The target is a SAM-dependent methyltransferase from Gammaproteobacteria, and the sequence used here may represent a single domain of it. Its binding site combines a stretch of beta strand with neighbouring helices that carry both nonpolar and positively charged side chains.

Target sequence: MTTRSHHDNVEKQFGSQASAYLTSAVHASGRDLQRLAERLADFPQAKVLDMGCGAGHASFTAAGQVAEVTAYDLSSQMLEVVAAAAKEKGFSNIVTQQGYAETLPFADASFDVVISRYSAHHWHDVGQALREVKRVLKPGGVIIVNGRDVAGSSGT

The starting design was a 64-residue minibinder: PSFEMTITGEWMEGGERKMKVVKIKEEFPDSEEDKMYQEVGKKIDEAFKNAKKDEVINIETRFN

This is the structural model for those sequences.
């Protein structure tokens, strides 16, 4: 809100809608996001991959608990939203990366935790996605999948 | 070779909290690793098919 009040009319218009959306998303963090935060508190030094991050709710939740978050999604438009929201929220530990779940552009053993808000139906090949997740996880690493917080998102 | 993983799931069902631990162990010839991952994916889907998306709290997976 504050940053939008200093800018031109176009930013004010979109900023007002975006601010309402972002505020609602924070307050609508469901029990799955609350549980995710509680779980990630055990991993304060973790490098986390948010696979299929969408609008970034899981990434923002993780960024308050862990050392680094890579917000990963097929949609470059969503990643632009995530990057802007991360800056607005003051997170300096979120990076974005575009790509597919079945071919992760990361080295073996790069992450301590992989999170995904369970939308595995966006994975065209669940088996290959699982192979890639196992590959990029460090030994002893975990996958955390939690439920979606939006019907639908709303538009299911 | 063998592949092992443990999945712990938490979800709500009809207002009640549910918890399920699933252990998957697959033995496979080296030449069938891709098929093994496909079968594991199907087993995960089947194990949690009744968990409604908006009621899932957490599913944690560990590779052994």
């Amino acid at each position: 809100m504050t940053t939008r009040s200093h800018h031109d009319n176009v930013e004010k218009q979109f900023g007002s809608q975006a601010s309402a959306y972002l505020t609602s998303a924070v307050h609508a963090s469901g029990r799955d996001l609350q549980r995710l935060a509680e779980r990630l508190a055990d991993f304060p030094q973790a490098k986390v991959l948010d696979m299929g991050c969408g609008a970034g709710h899981a990434s923002f939740t993780a960024a308050g608990q862990v050392a680094e978050v890579t917000a990963y999604d097929l949609s470059s438009q969503m990643l632009e939203v995530v990057a802007a929201a991360a800056k607005e929220k003051g997170f300096s530990n979120i990076v974005t990366q575009q790509g597919y779940a079945e071919t992760l552009p990361f080295a073996d053993a790069s992450f301590d935790v992989v999170i995904s808000r369970y939308s595995a139906h966006h994975w065209h090949d669940v088996g290959q996605a699982l192979r890639e997740v196992k590959r990029v996880l460090k030994p002893g690493g975990v996958i955390i999948v939690n439920g979606r917080d939006v019907a639908g998102s709303s538009g299911t | 070779p063998s592949f092992e993983m443990t999945i712990t799931g938490e979800w709500m069902e009809g207002g009640e909290r549910k918890m399920k631990v699933v252990k998957i162990k697959e033995e496979f010839p080296d030449s069938e690793e891709d098929k093994m991952y496909q079968e594991v994916g199907k087993k995960i889907d089947e194990a949690f098919k009744n968990a409604k998306k908006d009621e899932v709290i957490n599913i944690e997976t560990r590779f052994n």

All structures and outcomes described here were predicted by a model, and none has been checked in the laboratory.

In the starting complex, the binder's third strand paired with the target, forming backbone hydrogen bonds from binder Val56, Ile59 and Thr61 to target Gly147, Val145 and Ile143. Binder Tyr37 and Phe63 rested against the target helix bearing Leu130 and Lys134. Binder Glu10 and Glu60 formed salt bridges with target Arg35 and Arg39, respectively, while binder Glu33 and Asp34 both paired with target Arg131.

The first step was F63Y, near the end of the binder's third strand, where Phe63 lay against target Leu130, Lys134, Leu137 and Ile143. Computed binding went down. The model could not place the variant reliably, so its contacts are unknown, but tyrosine's added hydroxyl may be hard to accommodate in such a nonpolar patch.

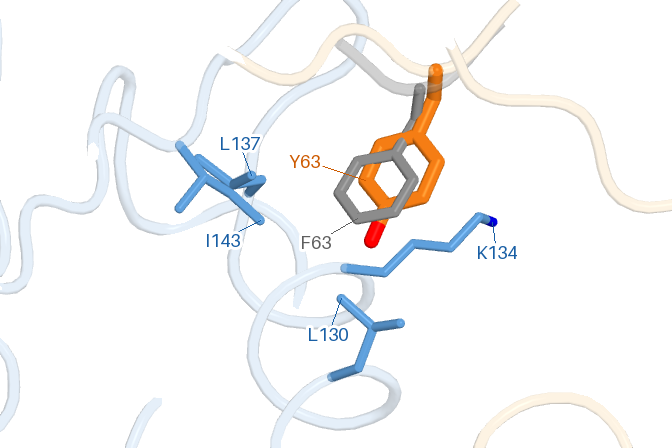
F63Y laid onto the earlier design's pose, with the old side chain in gray, the new one in orange, and target Leu130, Lys134, Leu137 and Ile143 in blue. Throughout, dashed lines are the polar contacts of just the one model drawn; a bond that most other predictions lack is treated as absent in the text.

Next came E60H on the same strand, replacing a glutamate that both touched target Arg39 and paired with its charge. This substitution was expected to reduce affinity. No dependable pose emerged; a mostly neutral histidine probably gave up the salt bridge and offered little in return.

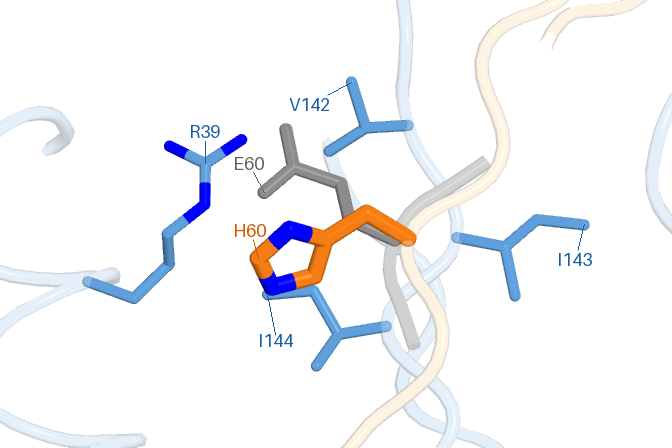
E60H beside target Arg39, Val142, Ile143 and Ile144.

The third step, Q38K, changed a glutamine in the binder's helix that only grazed target Gly127. Computed binding stayed about level, and the starting design was retained. The lysine found no lasting partner, although binder Ile57 gained a contact with target Asp32.

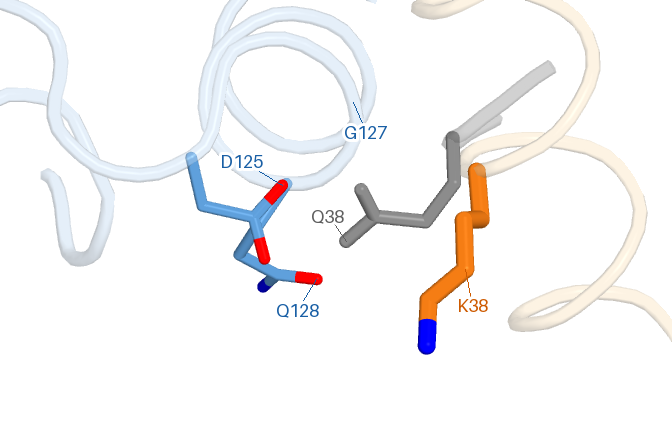
Q38K near target Asp125, Gly127 and Gln128.

Q38S then replaced the same peripheral glutamine with a small polar residue. By the model, the variant was about as likely to bind as before, and it was not kept. Serine also made no consistent contact, suggesting that this position contributed little to the interface.

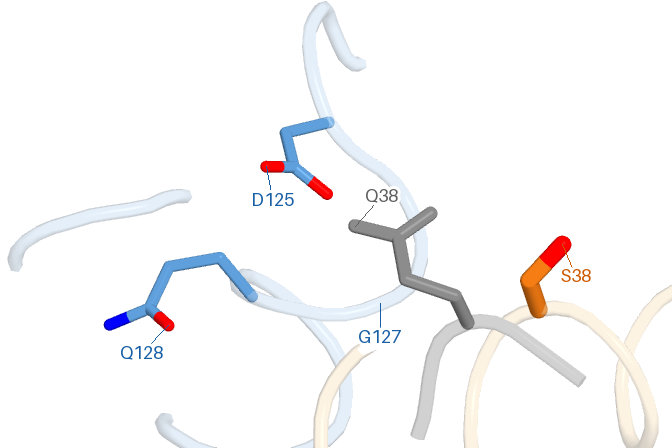
Q38S with target Asp125, Gly127 and Gln128.

With E60F, an aromatic ring took the place of the binder's salt bridge to target Arg39. Predicted affinity was essentially unchanged, so glutamate stayed. The phenylalanine lay against target Arg39, Val142 and Ile144, while that arginine gained a salt bridge from binder Glu10 and a hydrogen bond from binder Asn58. These additions may have compensated for the lost charge in a way that histidine could not.

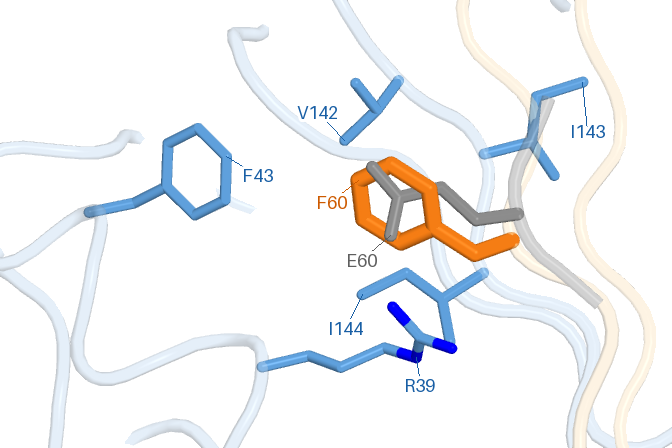
E60F among target Arg39, Phe43, Val142, Ile143 and Ile144.

Step six was I57R, at a third-strand isoleucine that leaned on target Arg31 and Arg35. The model rated this variant less likely to bind and gave it no trustworthy pose. Repulsion is a plausible cause, since the substitution put a positive charge beside two others.

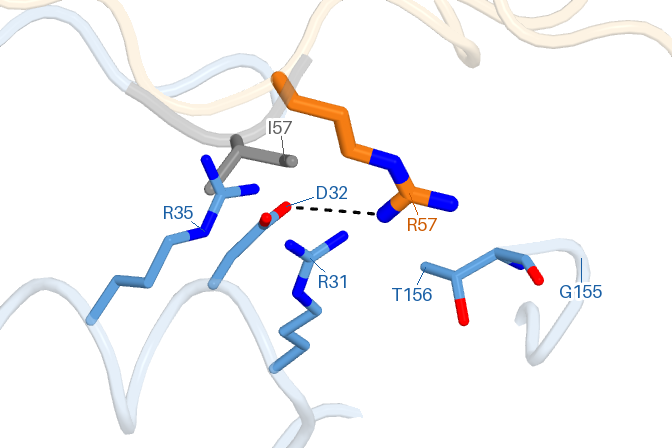
I57R with target Arg31, Asp32 and Arg35.

I57L exchanged the same isoleucine, with its two arginine contacts, for an isomer. Computed binding rose sharply, and this became the best design so far. Leucine touched the same arginines, while binder Glu55 gained hydrogen bonds to the backbone of target Arg31 and Asp32, despite approaching the latter's negative charge. Moving the side-chain branch one carbon outward may have let the neighbouring binder residues settle against the target.

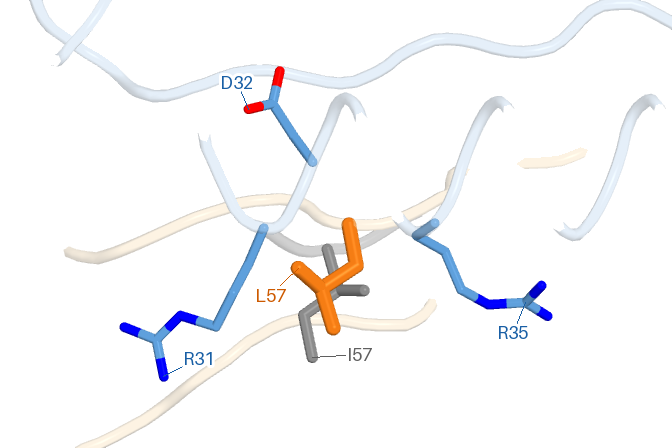
I57L beside target Arg31, Asp32 and Arg35.

On the design carrying Leu57, E10F replaced the first-strand glutamate that formed a salt bridge with target Arg35. The substitution was expected to reduce affinity greatly. The model found no convincing arrangement for the complex, possibly because the binder needed that negative charge to face the arginine-rich surface.

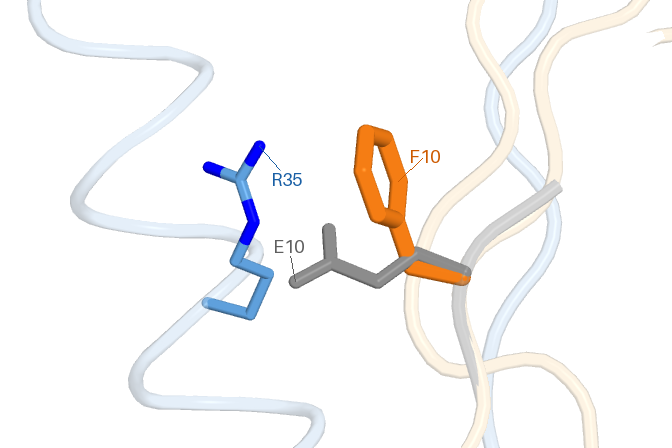
E10F laid onto the earlier design's pose, with target Arg35.

D54G removed a side chain from the loop before the binder's third strand, where aspartate only brushed target Arg148 and Asp149. Computed binding went up, making D54G/I57L the best design so far. Glycine was just as loosely engaged, but binder Glu55 now rested against target Arg31. Glycine can adopt backbone angles that other residues disfavor, so the benefit may have come from a more relaxed loop.

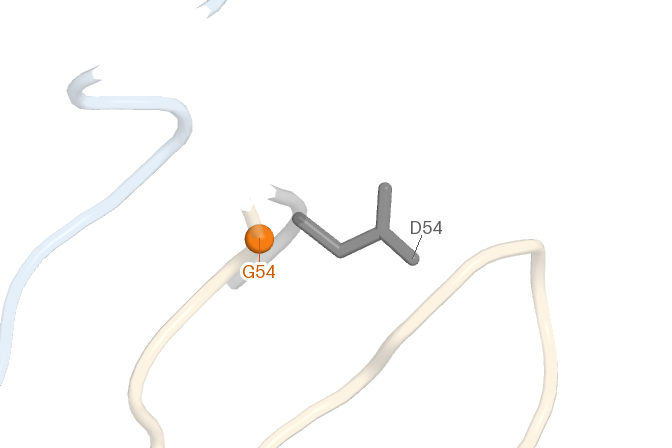
D54G in the binder's loop, with no target residue close enough to be drawn.

Step ten applied F63Y to this new background, in which binder Phe63 still contacted target Leu130, Lys134, Leu137 and Ile143. Predicted affinity fell steeply. Tyrosine kept the other contacts but lost target Leu130, while binder Tyr37 picked up target Lys134. The ring may have moved to avoid burying its hydroxyl, which is costly without a hydrogen-bond partner.

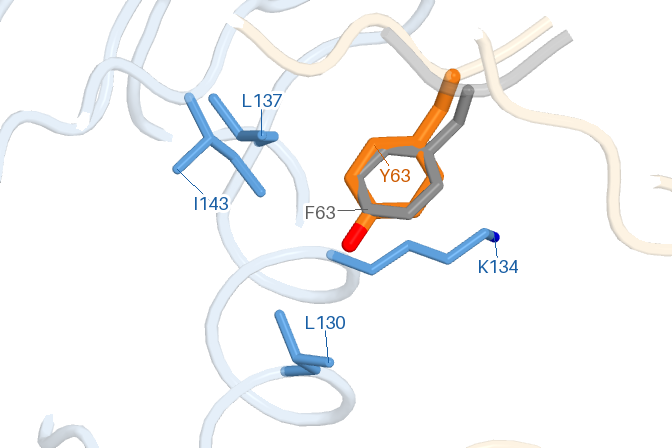
F63Y among target Leu130, Lys134, Leu137 and Ile143.

E33P altered a glutamate early in the binder's helix that lay against target Arg131 and formed a salt bridge with it. The variant was less likely to bind, by the model. Proline made no stable contact, and binder Phe63 lost target Ile143, although binder Glu60 gained target Val142 and Ile144. The missing charge pair is a likely cause, and proline's rigid backbone may have contributed.

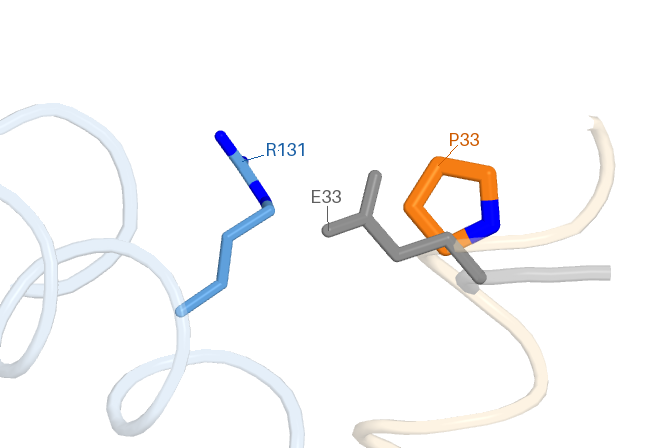
E33P next to target Arg131.

F63W placed a larger ring where binder Phe63 met target Leu130, Lys134, Leu137 and Ile143. Computed binding dropped by a wide margin. Like tyrosine, tryptophan lost target Leu130 while keeping the rest, and binder Glu55 also stopped resting on target Arg31. Both replacements were larger and carried a polar group, suggesting that this patch suited a plain phenyl ring.

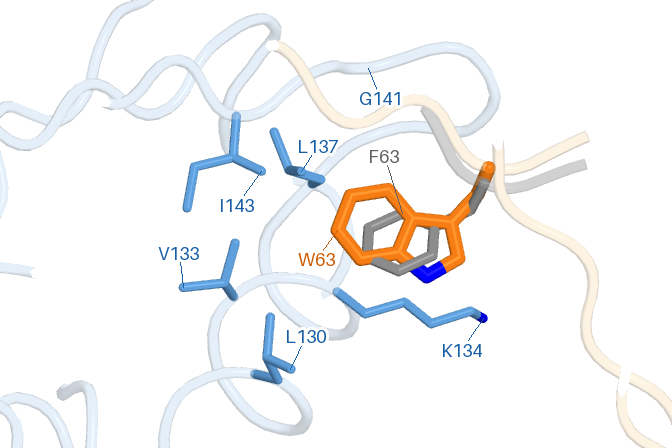
F63W with target Leu130, Val133, Lys134, Leu137, Gly141 and Ile143.

The next substitution, N58W, enlarged a third-strand asparagine that touched target Arg35. It was expected to reduce affinity substantially. Tryptophan reached only that same arginine. Binder Glu60 gained target Val142, but binder Val40 and Val56 lost their contacts with target Leu130 and Asn146, respectively. The rigid, bulky ring may have disturbed the surrounding fit without finding new partners of its own.

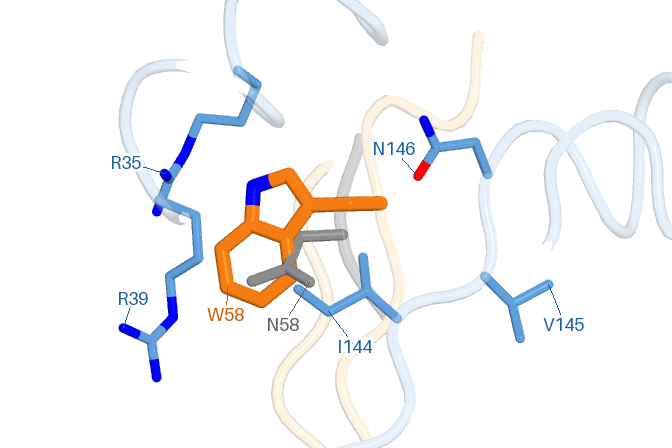
N58W near target Arg35, Arg39, Ile144, Val145 and Asn146.

L57K introduced lysine where binder Leu57 lay against target Arg31 and Arg35. The model judged binding far less likely and could not settle on a pose. Together with the earlier arginine substitution, this suggested that the position needed to touch the target's arginines without bringing a positive charge of its own.

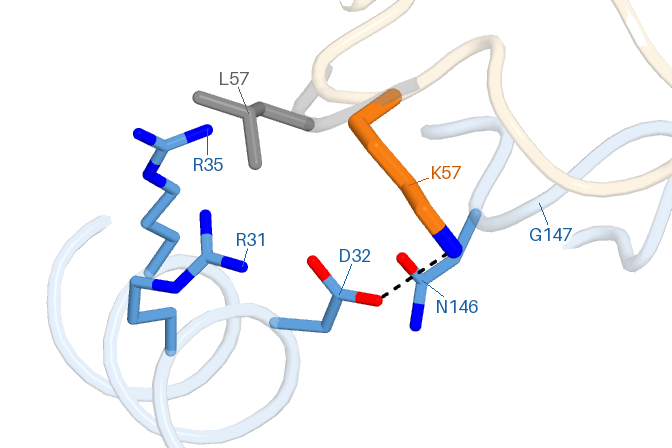
L57K with target Arg31, Asp32, Arg35, Asn146 and Gly147.

E60Q swapped the binder glutamate paired with target Arg39 for its neutral amide. Computed binding went down markedly. Glutamine still formed a hydrogen bond to the arginine, but the salt bridge was gone, as was the contact between binder Val40 and target Leu130. Because the two side chains are so similar in shape, the result pointed to charge, with glutamine lacking the broad nonpolar surface that may have compensated in phenylalanine.

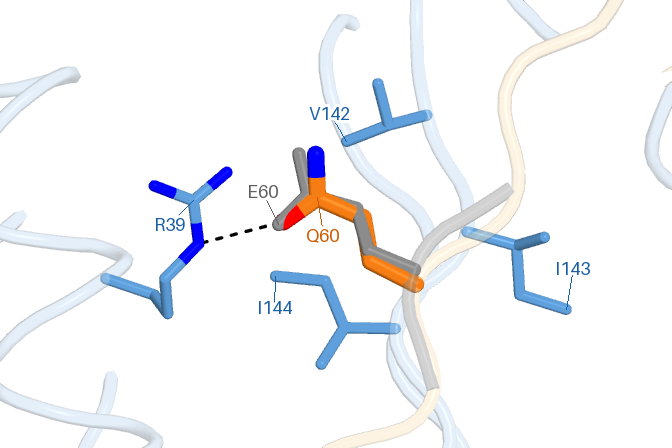
E60Q beside target Arg39, Val142, Ile143 and Ile144.

Step sixteen tried E10F with Gly54 present, again replacing the binder's salt bridge to target Arg35. Predicted affinity suffered a large decline. The binder shifted, the phenylalanine found no regular partner, and binder Val40 and Glu55 lost contact with target Leu130 and Arg148, respectively. The glutamate's charge pair may therefore have helped to orient the whole binder.

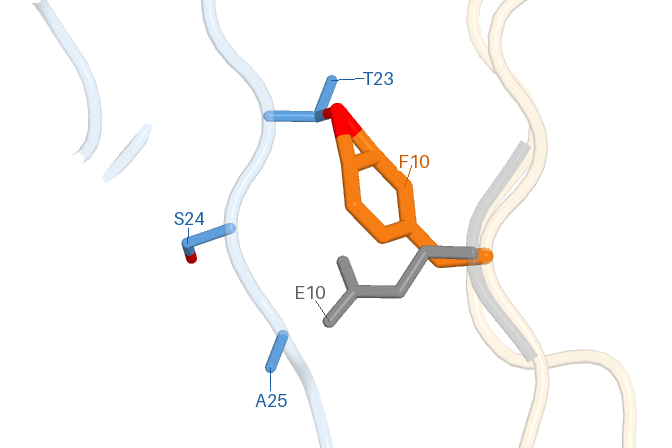
E10F with the old binder laid onto the new pose, near target Thr23, Ser24 and Ala25.

M12E put an acid on the binder's first strand, where methionine made only a glancing contact with target Arg31. This was expected to reduce affinity. The new glutamate did lie against that arginine and form a salt bridge, but binder Glu55 lost both of those interactions with it. The two acids apparently competed for one partner, and a new hydrogen bond from binder Asp45 to the backbone of target His124 did not make up the difference.

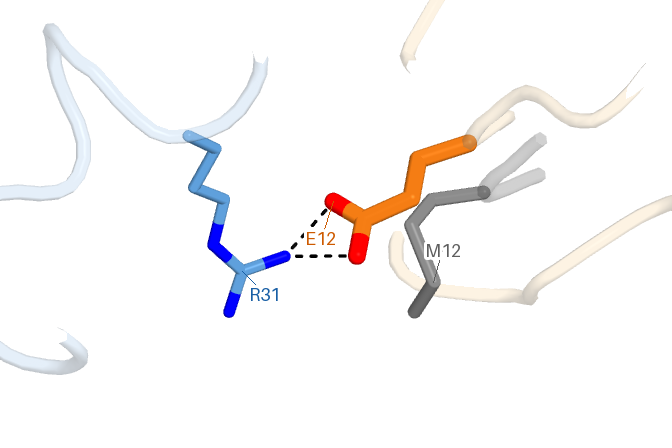
M12E beside target Arg31.

I59E changed the middle of the binder's third strand, where isoleucine shared a backbone hydrogen bond with target Val145. By the model, the variant was much less likely to bind. The pose moved and the glutamate held no contact. Binder Phe48 gained target Tyr118 and Val145, but binder Phe3 and Glu33 lost target Lys134 and Arg131, respectively. Although the original bond involved only backbone atoms, keeping it may have required burying the new charge.

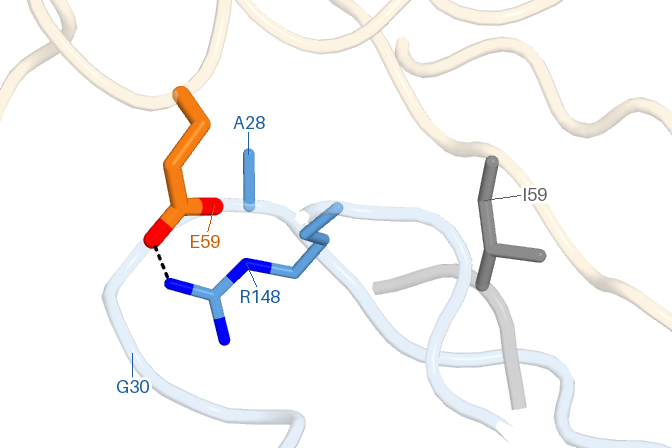
I59E with the old binder laid onto the new pose, near target Ala28, Gly30 and Arg148.

N58L gave a medium-sized nonpolar side chain to the binder position where asparagine touched target Arg35. It was expected to enhance affinity greatly, and the substitution was kept. Leucine retained that contact and also reached target Arg39 and Ile144. The pose shifted, adding salt bridges from binder Glu10 to target Arg31 and from binder Glu33 to target Lys134, while binder Phe3, Glu33 and Glu55 gave up some packing. Leucine probably fitted between the arginines' hydrocarbon stems and the target strand better than polar asparagine or bulky tryptophan.

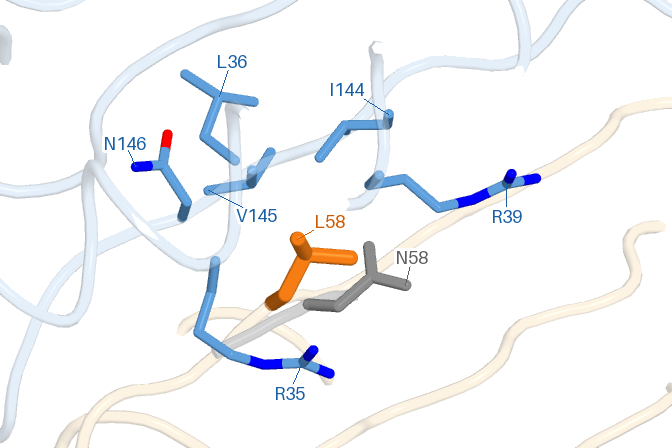
N58L among target Arg35, Leu36, Arg39, Ile144, Val145 and Asn146.

The best design overall carried D54G/I57L/N58L and was predicted to bind far better than the starting design.

Final sequence: PSFEMTITGEWMEGGERKMKVVKIKEEFPDSEEDKMYQEVGKKIDEAFKNAKKGEVLLIETRFN

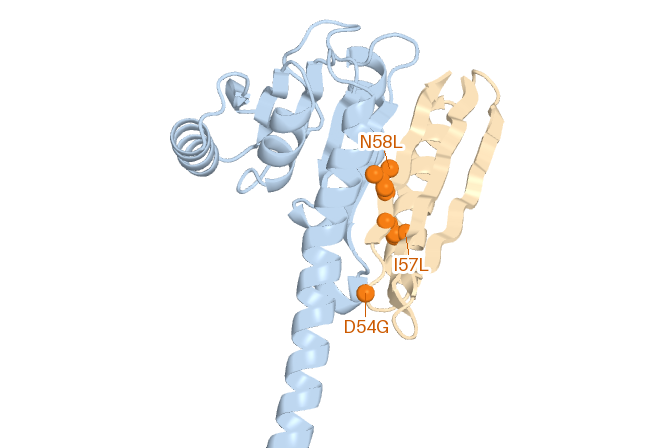
The final complex, with the target in pale blue, the binder in pale orange and the side chains that differ from the start as orange spheres.

For this target, the predictions favor a binder that pairs a strand with the target's own. In the final model, binder Glu55, Leu57, Ile59 and Thr61 made backbone hydrogen bonds with target Asp149, Gly147, Val145 and Ile143. Leucine was preferred at binder positions 57 and 58, isoleucine over glutamate at 59, and glycine over aspartate at loop position 54. Phenylalanine was the favored ring at binder position 63, against target Leu130 and Lys134. Binder Tyr37, Val40, Ile44 and Phe48 supplied further packing from the helix, although none of them was varied.

Around this core, the predictions favor acids facing the target's basic residues: binder Glu10 with target Arg31 and Arg35, binder Glu60 with target Arg39, and binder Glu33 and Asp34 with target Lys134 and Arg131. They argue against a positive charge at binder position 57, tryptophan at 58, a larger or more polar ring at 63, and an extra acid aimed at an arginine that already has a partner. Removing an established salt bridge lowered computed binding in every case but one, in which the replacement brought new nonpolar contacts of its own.